The binder covers a patch of short helical stretches and loops on an acyl carrier protein from Hymenobacter, a surface where acidic side chains lie near exposed backbone, prolines and aromatic rings. All structures and binding changes described here come from computer prediction, and none is a laboratory measurement.

Target sequence: METAQAVLAFIQEATGTQDLPLTPATSFEEDLGVTGDDAVRLLQDLAARYHVDLAHLRWDKYFHPEPSLGVRYRAVAPFTVGDILRAVEHGGFGPAHS

Starting design, a 68-residue minibinder: SEAEEAAMIEAFRREMEELMETVPDPEDVIYLIYKSMSKLGKRLKSTEMKRRLRKVGKELLAEVRARQ

Backbone model:
């Protein structure tokens, strides 16, 4: 699928991981190091290019926030390459990501 | 060169280990490890050094989580 291949190449270039084969299980934070404002920037750029509605994405569920005094850690779930490939296919995120 | 890149990875390890000792919130340490690893990874040219950096990062993250 040409769109899926383009999305993978986009992610690899943005993260400097051209040496790393991406799979649907690849985690943005744990495997690619994409967190905080970097995650926001990457996903906004991708969403603009591939017309993905980000309105229902819970950013704080998937990505560590920037450091702040007194904020206790929240549970963080993996956000994966598979998640973004499905979002591109469907044009957005469903309730499972909220 | 790979020698210079290996030195950058060792400096990264020392800096993150220092953060583990000086930064009180472990989630702030986790954020900084990911952020610093991503920044350094983009600067590395050697595929072997990129793999080594990712291994070092995983080891550091495991250590942070074990201390909790």
């Amino acid at each position: 699928m040409e769109t899926a291949q383009a999305v993978l190449a986009f992610i690899q270039e943005a993260t400097g991981t051209q040496d790393l084969p991406l799979t649907p299980a690849t985690s943005f934070e744990e495997d690619l190091g994409v967190t905080g404002d970097d995650a926001v920037r990457l996903l906004q750029d991708l969403a603009a290019r591939y017309h993905v509605d980000l309105a229902h994405l819970r950013w704080d569920k998937y990505f560590h926030p920037e450091p702040s005094l007194g904020v206790r850690y929240r549970a963080v779930a993996p956000f994966t390459v598979g998640d973004i490939l499905r979002a591109v296919e469907h044009g957005g995120f469903g309730p499972a990501h909220s | 060169s790979e020698a210079e890149e290996a030195a950058m990875i060792e400096a990264f390890r020392r800096e993150m280990e220092e953060l583990m000792e000086t930064v009180p919130d472990p989630e702030d340490v986790i954020y900084l490890i990911y952020k610093s690893m991503s920044k350094l990874g983009k600067r590395l040219k050697s595929t072997e050094m990129k793999r080594r950096l990712r291994k070092v990062g995983k080891e550091l993250l495991a250590e942070v989580r074990a201390r909790q």

The binder's second helix lies across the target's E29, E30, T35, D38 and the loop from H64 to P67, while its third helix reaches G16 and D19. Every substitution is made in the binder, on the working design: the best so far, initially the starting design.

## Variant 1: position 37

Problem: What does M to Q at position 37, in the second helix, do?

Solution: Predicted binding is essentially unchanged, and the working design stays. M37 only grazes the target's G33, so there may be little to lose, though the variant's placement is too uncertain to show what glutamine does.

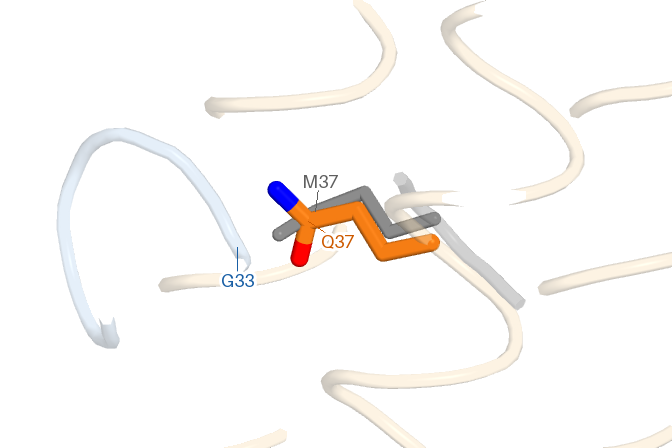
M to Q at position 37 near the target's G33, with the old side chain gray, the new one orange and target residues blue. These views use one predicted model apiece and draw its polar contacts as dashes; the text goes by what most predictions agree on, which may be fewer bonds.

## Variant 2: positions 31 and 42

Problem: How does Y to L at position 31 fare alongside K to Q at position 42?

Solution: The pair is computed to be unfavorable and is dropped. Y31 rests against the target's T35 and H64 through P67, while K42 hydrogen-bonds to the target's A14 backbone and touches T15. Either substitution could disturb these contacts, but no reliable complex emerges to tell.

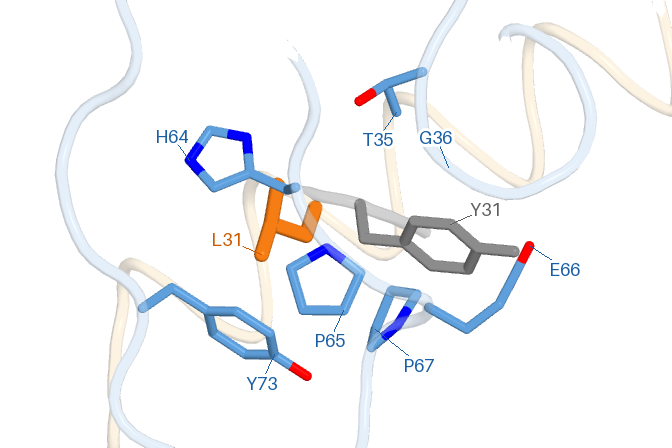
Y to L at position 31, with the target's T35, H64 through P67 and Y73.

## Variant 3: positions 27 and 34

Problem: What follows from E to K at position 27 with Y to W at position 34?

Solution: Predicted binding is reduced, so neither is kept. E27 hydrogen-bonds to the target's H64, and Y34 lies against its E29, E30 and T35. The charge reversal or the larger ring may be responsible; the new contacts are unresolved.

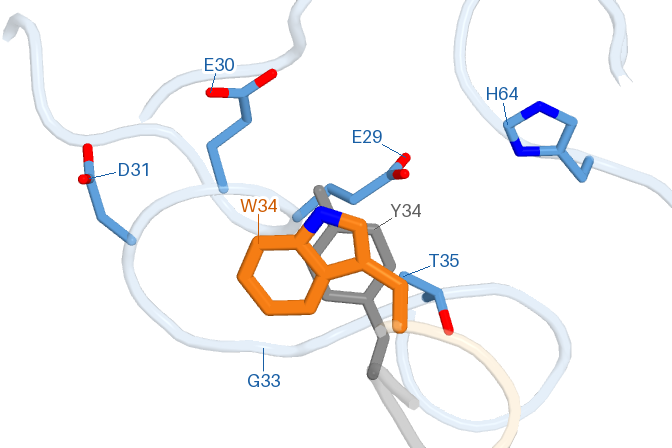
Y to W at position 34, with the target's E29, E30, T35 and H64.

## Variant 4: positions 34, 35 and 51

Problem: How do Y to H at position 34, K to S at position 35 and R to E at position 51 combine?

Solution: The set is computed to be unfavorable and is discarded, with no dependable structure. Serine cannot reproduce K35's salt bridge to the target's D38, and glutamate replaces an arginine that brushes the target's acidic D19. Either could matter, as could the smaller ring at 34.

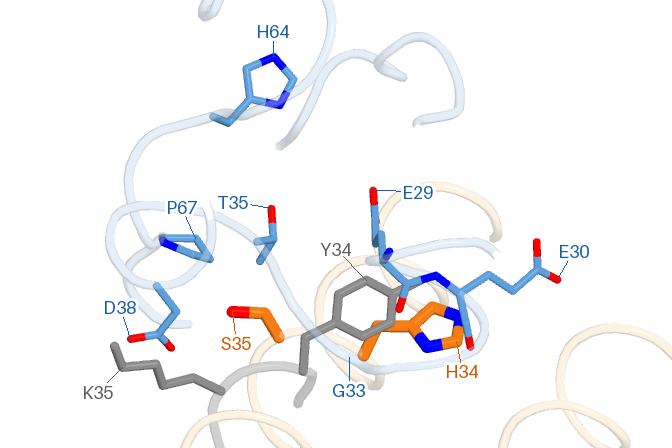
Y to H at position 34 and K to S at position 35, with the target's E29, E30, T35 and D38.

## Variant 5: positions 28, 31 and 34

Problem: What comes of D to R at position 28, Y to V at position 31 and Y to K at position 34?

Solution: Predicted binding is about unchanged, and the working design stands. D28 and Y31 both touch the target's P67, and Y34 meets its E29 and E30. Added positive charge might offset the lost rings, but the placement is uncertain and the contacts cannot explain the tie.

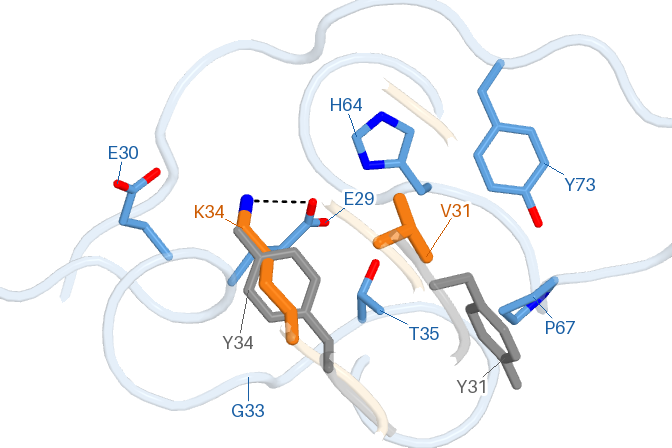
Y to V at position 31 and Y to K at position 34, with the target's E29, E30, H64 and P67.

## Variant 6: positions 31 and 57

Problem: What is the effect of Y to F at position 31 with G to A at position 57?

Solution: Predicted binding is improved, and this becomes the working design. F31 keeps the tyrosine's contacts and adds the target's G36. The binder's S38 now meets the target's G33, while Y34 leaves the target's T35. Position 57 has no consistent target contact either way, but alanine may steady the third helix, so the credit cannot be assigned.

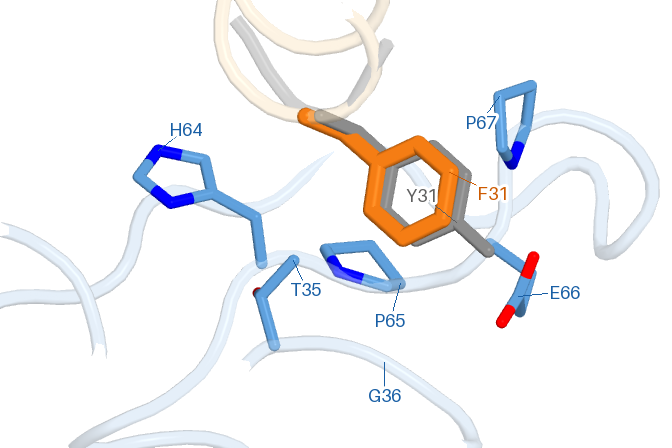
Y to F at position 31, with the target's T35, G36 and H64 through P67.

## Variant 7: positions 50 and 54

Problem: How does the third helix take K to Q at position 50 with R to K at position 54?

Solution: The pair is computed to be strongly unfavorable and is rejected. K50 hydrogen-bonds to the target's G16 backbone and touches D19, with which R54 forms a salt bridge. One substitution removes a charge and the other shortens the reach, and the variant has no trustworthy placement.

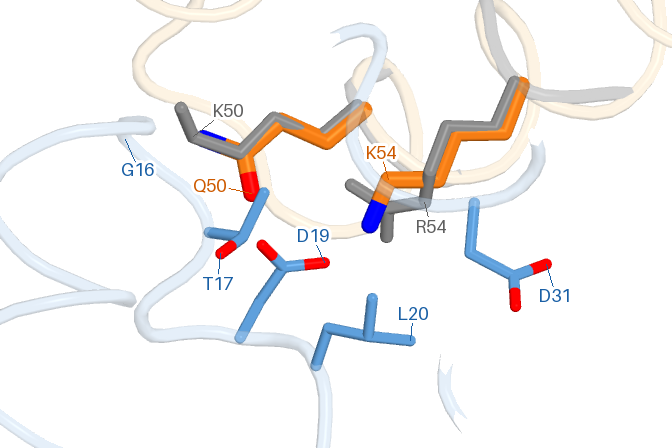
K to Q at position 50 and R to K at position 54, overlaid on the working design's pose by the target's G16 and D19.

## Variant 8: position 34

Problem: What does Y to K at position 34 do alone?

Solution: Predicted binding is reduced, and the working design keeps tyrosine. The ring lies against the target's E29 and E30; lysine forms salt bridges with them, and the binder's R65 also pairs with E30. However, E27 loses its hydrogen bond to the target's H64, which may outweigh those gains.

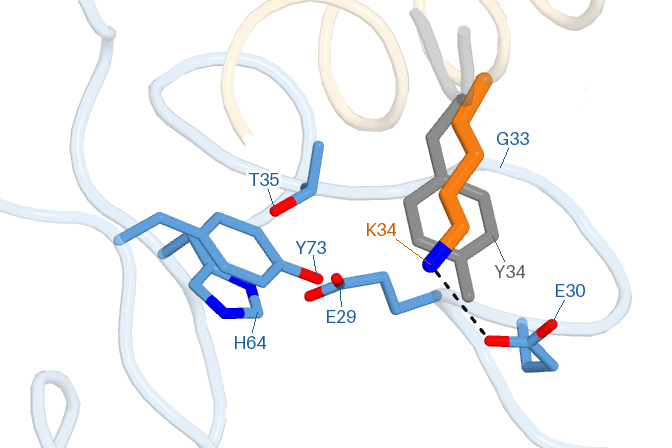
Y to K at position 34, with the target's E29, E30 and H64.

## Variant 9: position 50

Problem: What happens with K to N at position 50?

Solution: Predicted binding is sharply reduced, so lysine stays. The variant cannot be placed with confidence. Short, neutral asparagine probably cannot reach the target's G16 backbone or complement its D19 as lysine does.

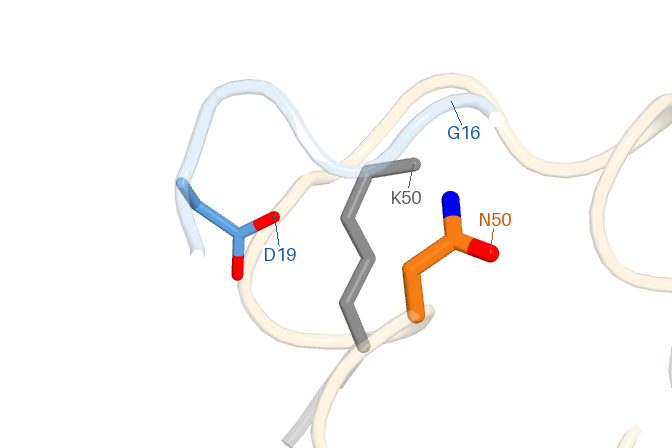
K to N at position 50, with the target's G16 and D19.

## Variant 10: positions 27, 34 and 51

Problem: How do E to Y at position 27, Y to N at position 34 and R to A at position 51 fare?

Solution: Together they are computed to be unfavorable, and none is retained. They replace the glutamate bonded to the target's H64, the ring against its E29 and E30, and a marginal contact with its D19. No reliable structure shows which matters.

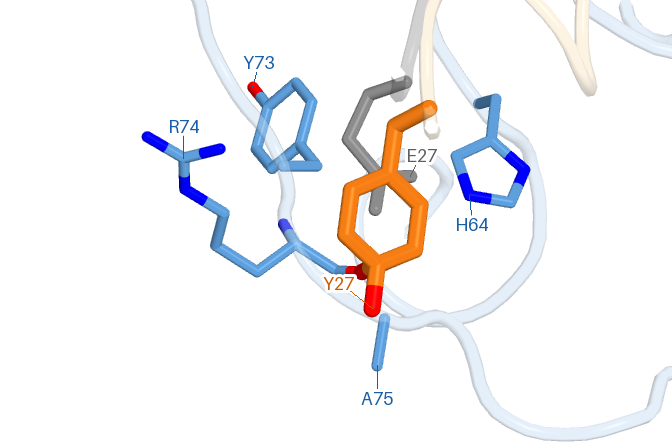
E to Y at position 27, with the target's H64, Y73, R74 and A75.

## Variant 11: position 25

Problem: What does D to E at position 25, in a binder loop, change?

Solution: Predicted binding is virtually unchanged, and aspartate stays. D25 just brushes the target's R72, and glutamate finds no lasting partner, as might be expected at the rim of an interface.

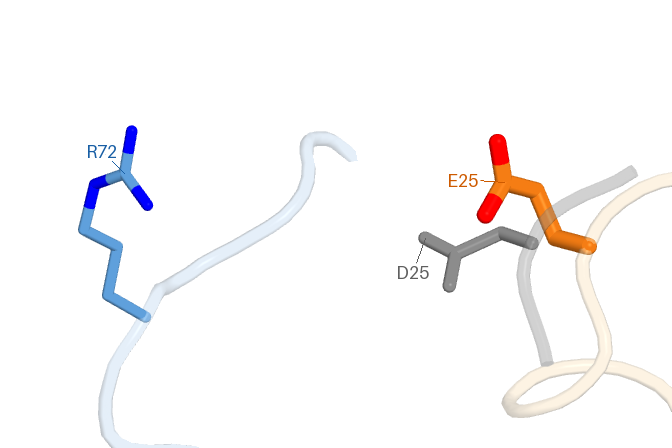
D to E at position 25, near the target's R72.

## Variant 12: position 54

Problem: What results from R to Q at position 54?

Solution: The substitution is computed to be highly unfavorable and is dropped. Neutral glutamine cannot replace the salt bridge to the target's D19. The variant's placement is uncertain, but this lone substitution suggests that the charge pair is an anchor.

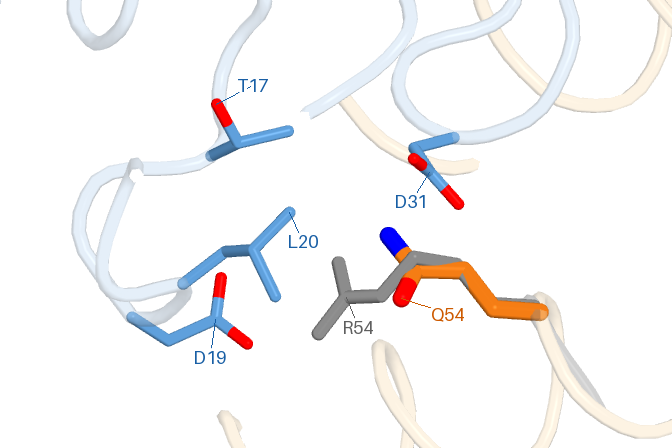
R to Q at position 54, overlaid on the working design's pose by the target's D19 and L20.

## Variant 13: positions 28, 47 and 51

Problem: What do D to Y at position 28, T to S at position 47 and R to K at position 51 do together?

Solution: The set is computed to be favorable, and all of it enters the working design. Y28 keeps the contact with the target's P67 and adds Y73, surfaces that suit an aromatic ring. F31 also reaches the target's Y73, and E27 its A75. S47 touches the target's D19 more lightly than threonine, and position 51 still only skims it. The ring is a plausible cause, though not isolated.

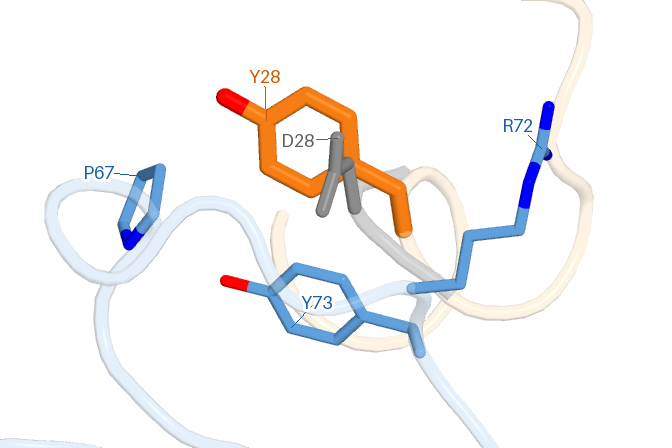
D to Y at position 28, with the target's P67, R72 and Y73.

## Variant 14: positions 28 and 50

Problem: How does Y to L at position 28 fare with K to T at position 50?

Solution: Predicted binding is greatly reduced, with no credible placement, and both are discarded. The variant gives up the ring against the target's P67 and Y73 and the lysine at its G16. Since replacing K50 alone is so costly in variant 9, this says little about leucine.

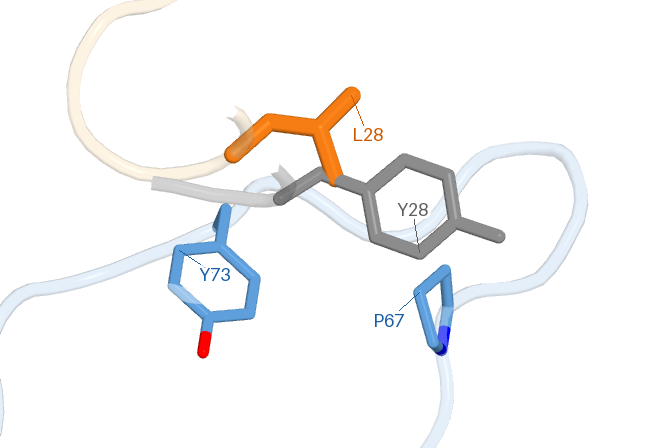
Y to L at position 28, with the target's P67 and Y73.

## Variant 15: positions 37, 42 and 54

Problem: What follows from M to H at position 37, K to W at position 42 and R to N at position 54?

Solution: The combination is computed to be very unfavorable and is not kept. M37 skims the target's E29 through G33, K42 touches its T15, and R54 pairs with its D19 and touches L20. The new contacts are unknown, but variant 12 suggests that losing arginine could suffice.

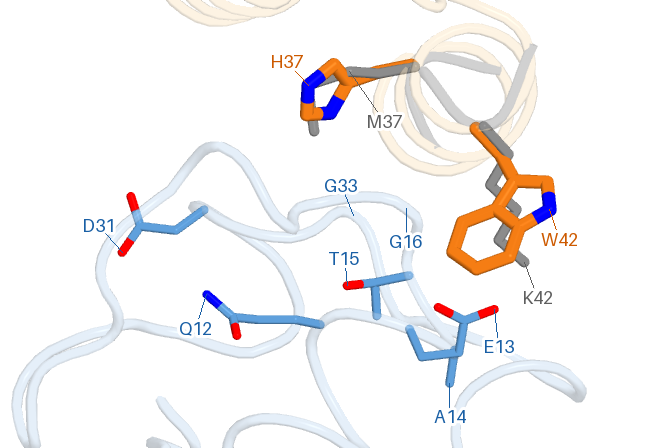
M to H at position 37 and K to W at position 42, overlaid on the working design's pose by the target's T15, D31 and G33.

## Variant 16: position 27

Problem: What is the effect of E to R at position 27?

Solution: Predicted binding is reduced, so glutamate stays. E27 hydrogen-bonds to the target's H64 and lies along its Y73, R74 and A75. Of these, arginine keeps only Y73, bonding to its backbone. F31 gains the target's G36, but apparently that does not compensate.

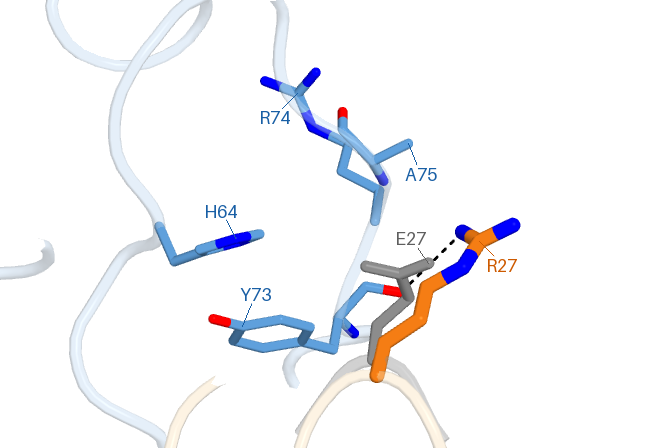
E to R at position 27, with the target's H64, Y73, R74 and A75.

## Variant 17: positions 27 and 47

Problem: What comes of E to S at position 27 with S to T at position 47?

Solution: This pair is computed to be unfavorable and is set aside. S27 also trades the target's H64 for its Y73 backbone, while T47 regains closer contact with the target's D19. The binder's P26 and I30 now touch the target's Y73, but Y28 and F31 lose it, and F31 also leaves H64. The resemblance to variant 16 points tentatively to position 27.

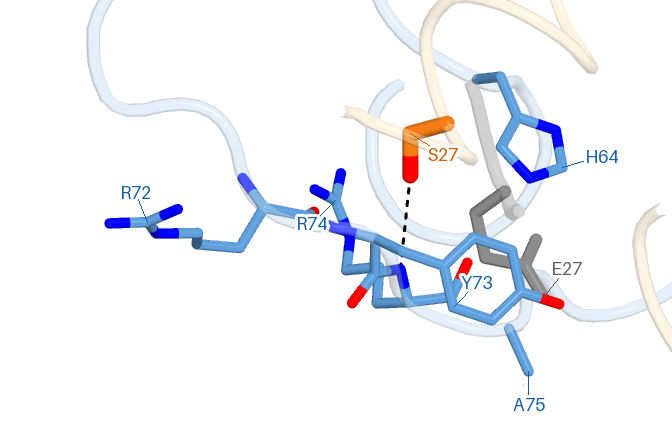
E to S at position 27, with the target's H64, Y73, R74 and A75.

## Variant 18: position 34

Problem: What does Y to K at position 34 do in the current working design?

Solution: Predicted binding is greatly improved, and lysine is carried forward. Tyrosine touches the target's E29, E30 and G33; K34 forms salt bridges with E29 and E30 and touches T35. The binder's K35 gains hydrogen bonds to the target's T35, including its backbone. Unlike in variant 8, E27 keeps its bond to the target's H64. The backgrounds differ only at 28, 47 and 51, so perhaps Y28 holds the helix in place while lysine engages.

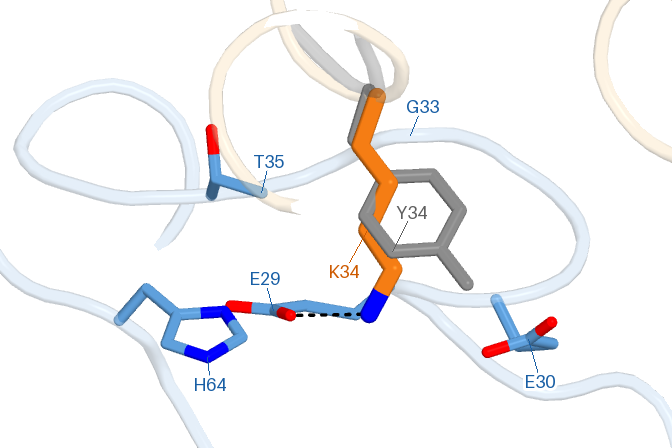
Y to K at position 34, with the target's E29, E30, G33 and T35.

## Variant 19: positions 30, 42 and 65

Problem: How do I to Y at position 30, K to R at position 42 and R to L at position 65 combine?

Solution: Predicted binding is steeply reduced, and the working design stands. R42 keeps the target's T15 and adds a salt bridge to its D38, but leucine forfeits R65's bridge to the target's E30. Position 30 grazes the target's E30 instead of H64. The binder shifts, bringing Y28 against the target's S68 and L69 and taking E27 off its H64 and R74. No single substitution can be blamed.

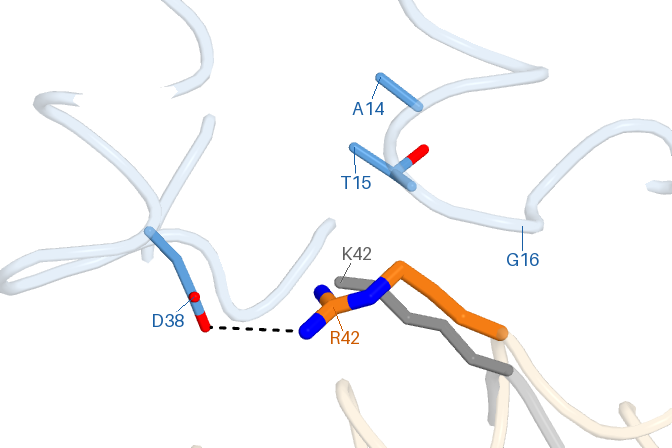
K to R at position 42, with the target's A14, T15, G16 and D38.

## What the target wants

The best design is variant 18, which carries Y28, F31, K34, S47, K51 and A57. Its predicted binding is greatly improved over the start, and its interface is modelled with confidence.

Final design: SEAEEAAMIEAFRREMEELMETVPDPEYVIFLIKKSMSKLGKRLKSSEMKKRLRKVAKELLAEVRARQ

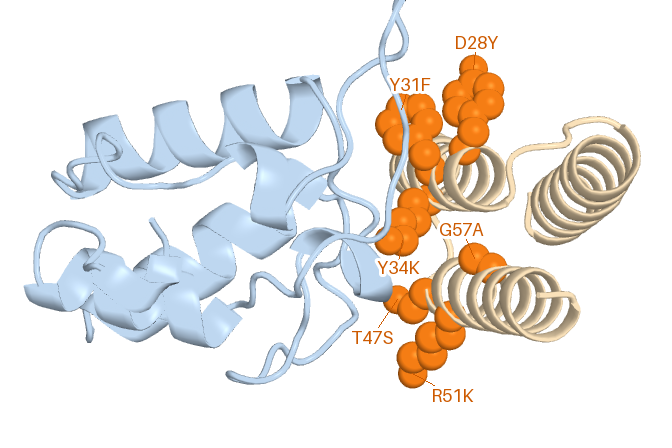
The whole final complex, target pale blue and binder pale orange, with side chains that differ from the start as orange spheres.

The predictions favor long, positive side chains facing the target's acids. The binder's K50 and R54, at the target's G16 backbone and D19, are the most sensitive positions tested singly. K34 pairs with the target's E29 and E30, though it helps only in the later background. Less directly supported are K35, at the target's T35, D38 and E66, and R65, at its E30.

Around the target's H64, P67 and Y73, the favored designs have glutamate at 27 and aromatic rings at 28 and 31, though each of those rings arrives with other substitutions. The predictions argue against shortening or neutralizing K50 or R54, against replacing E27, and against new salt bridges that come at the expense of the hydrogen bond to the target's H64.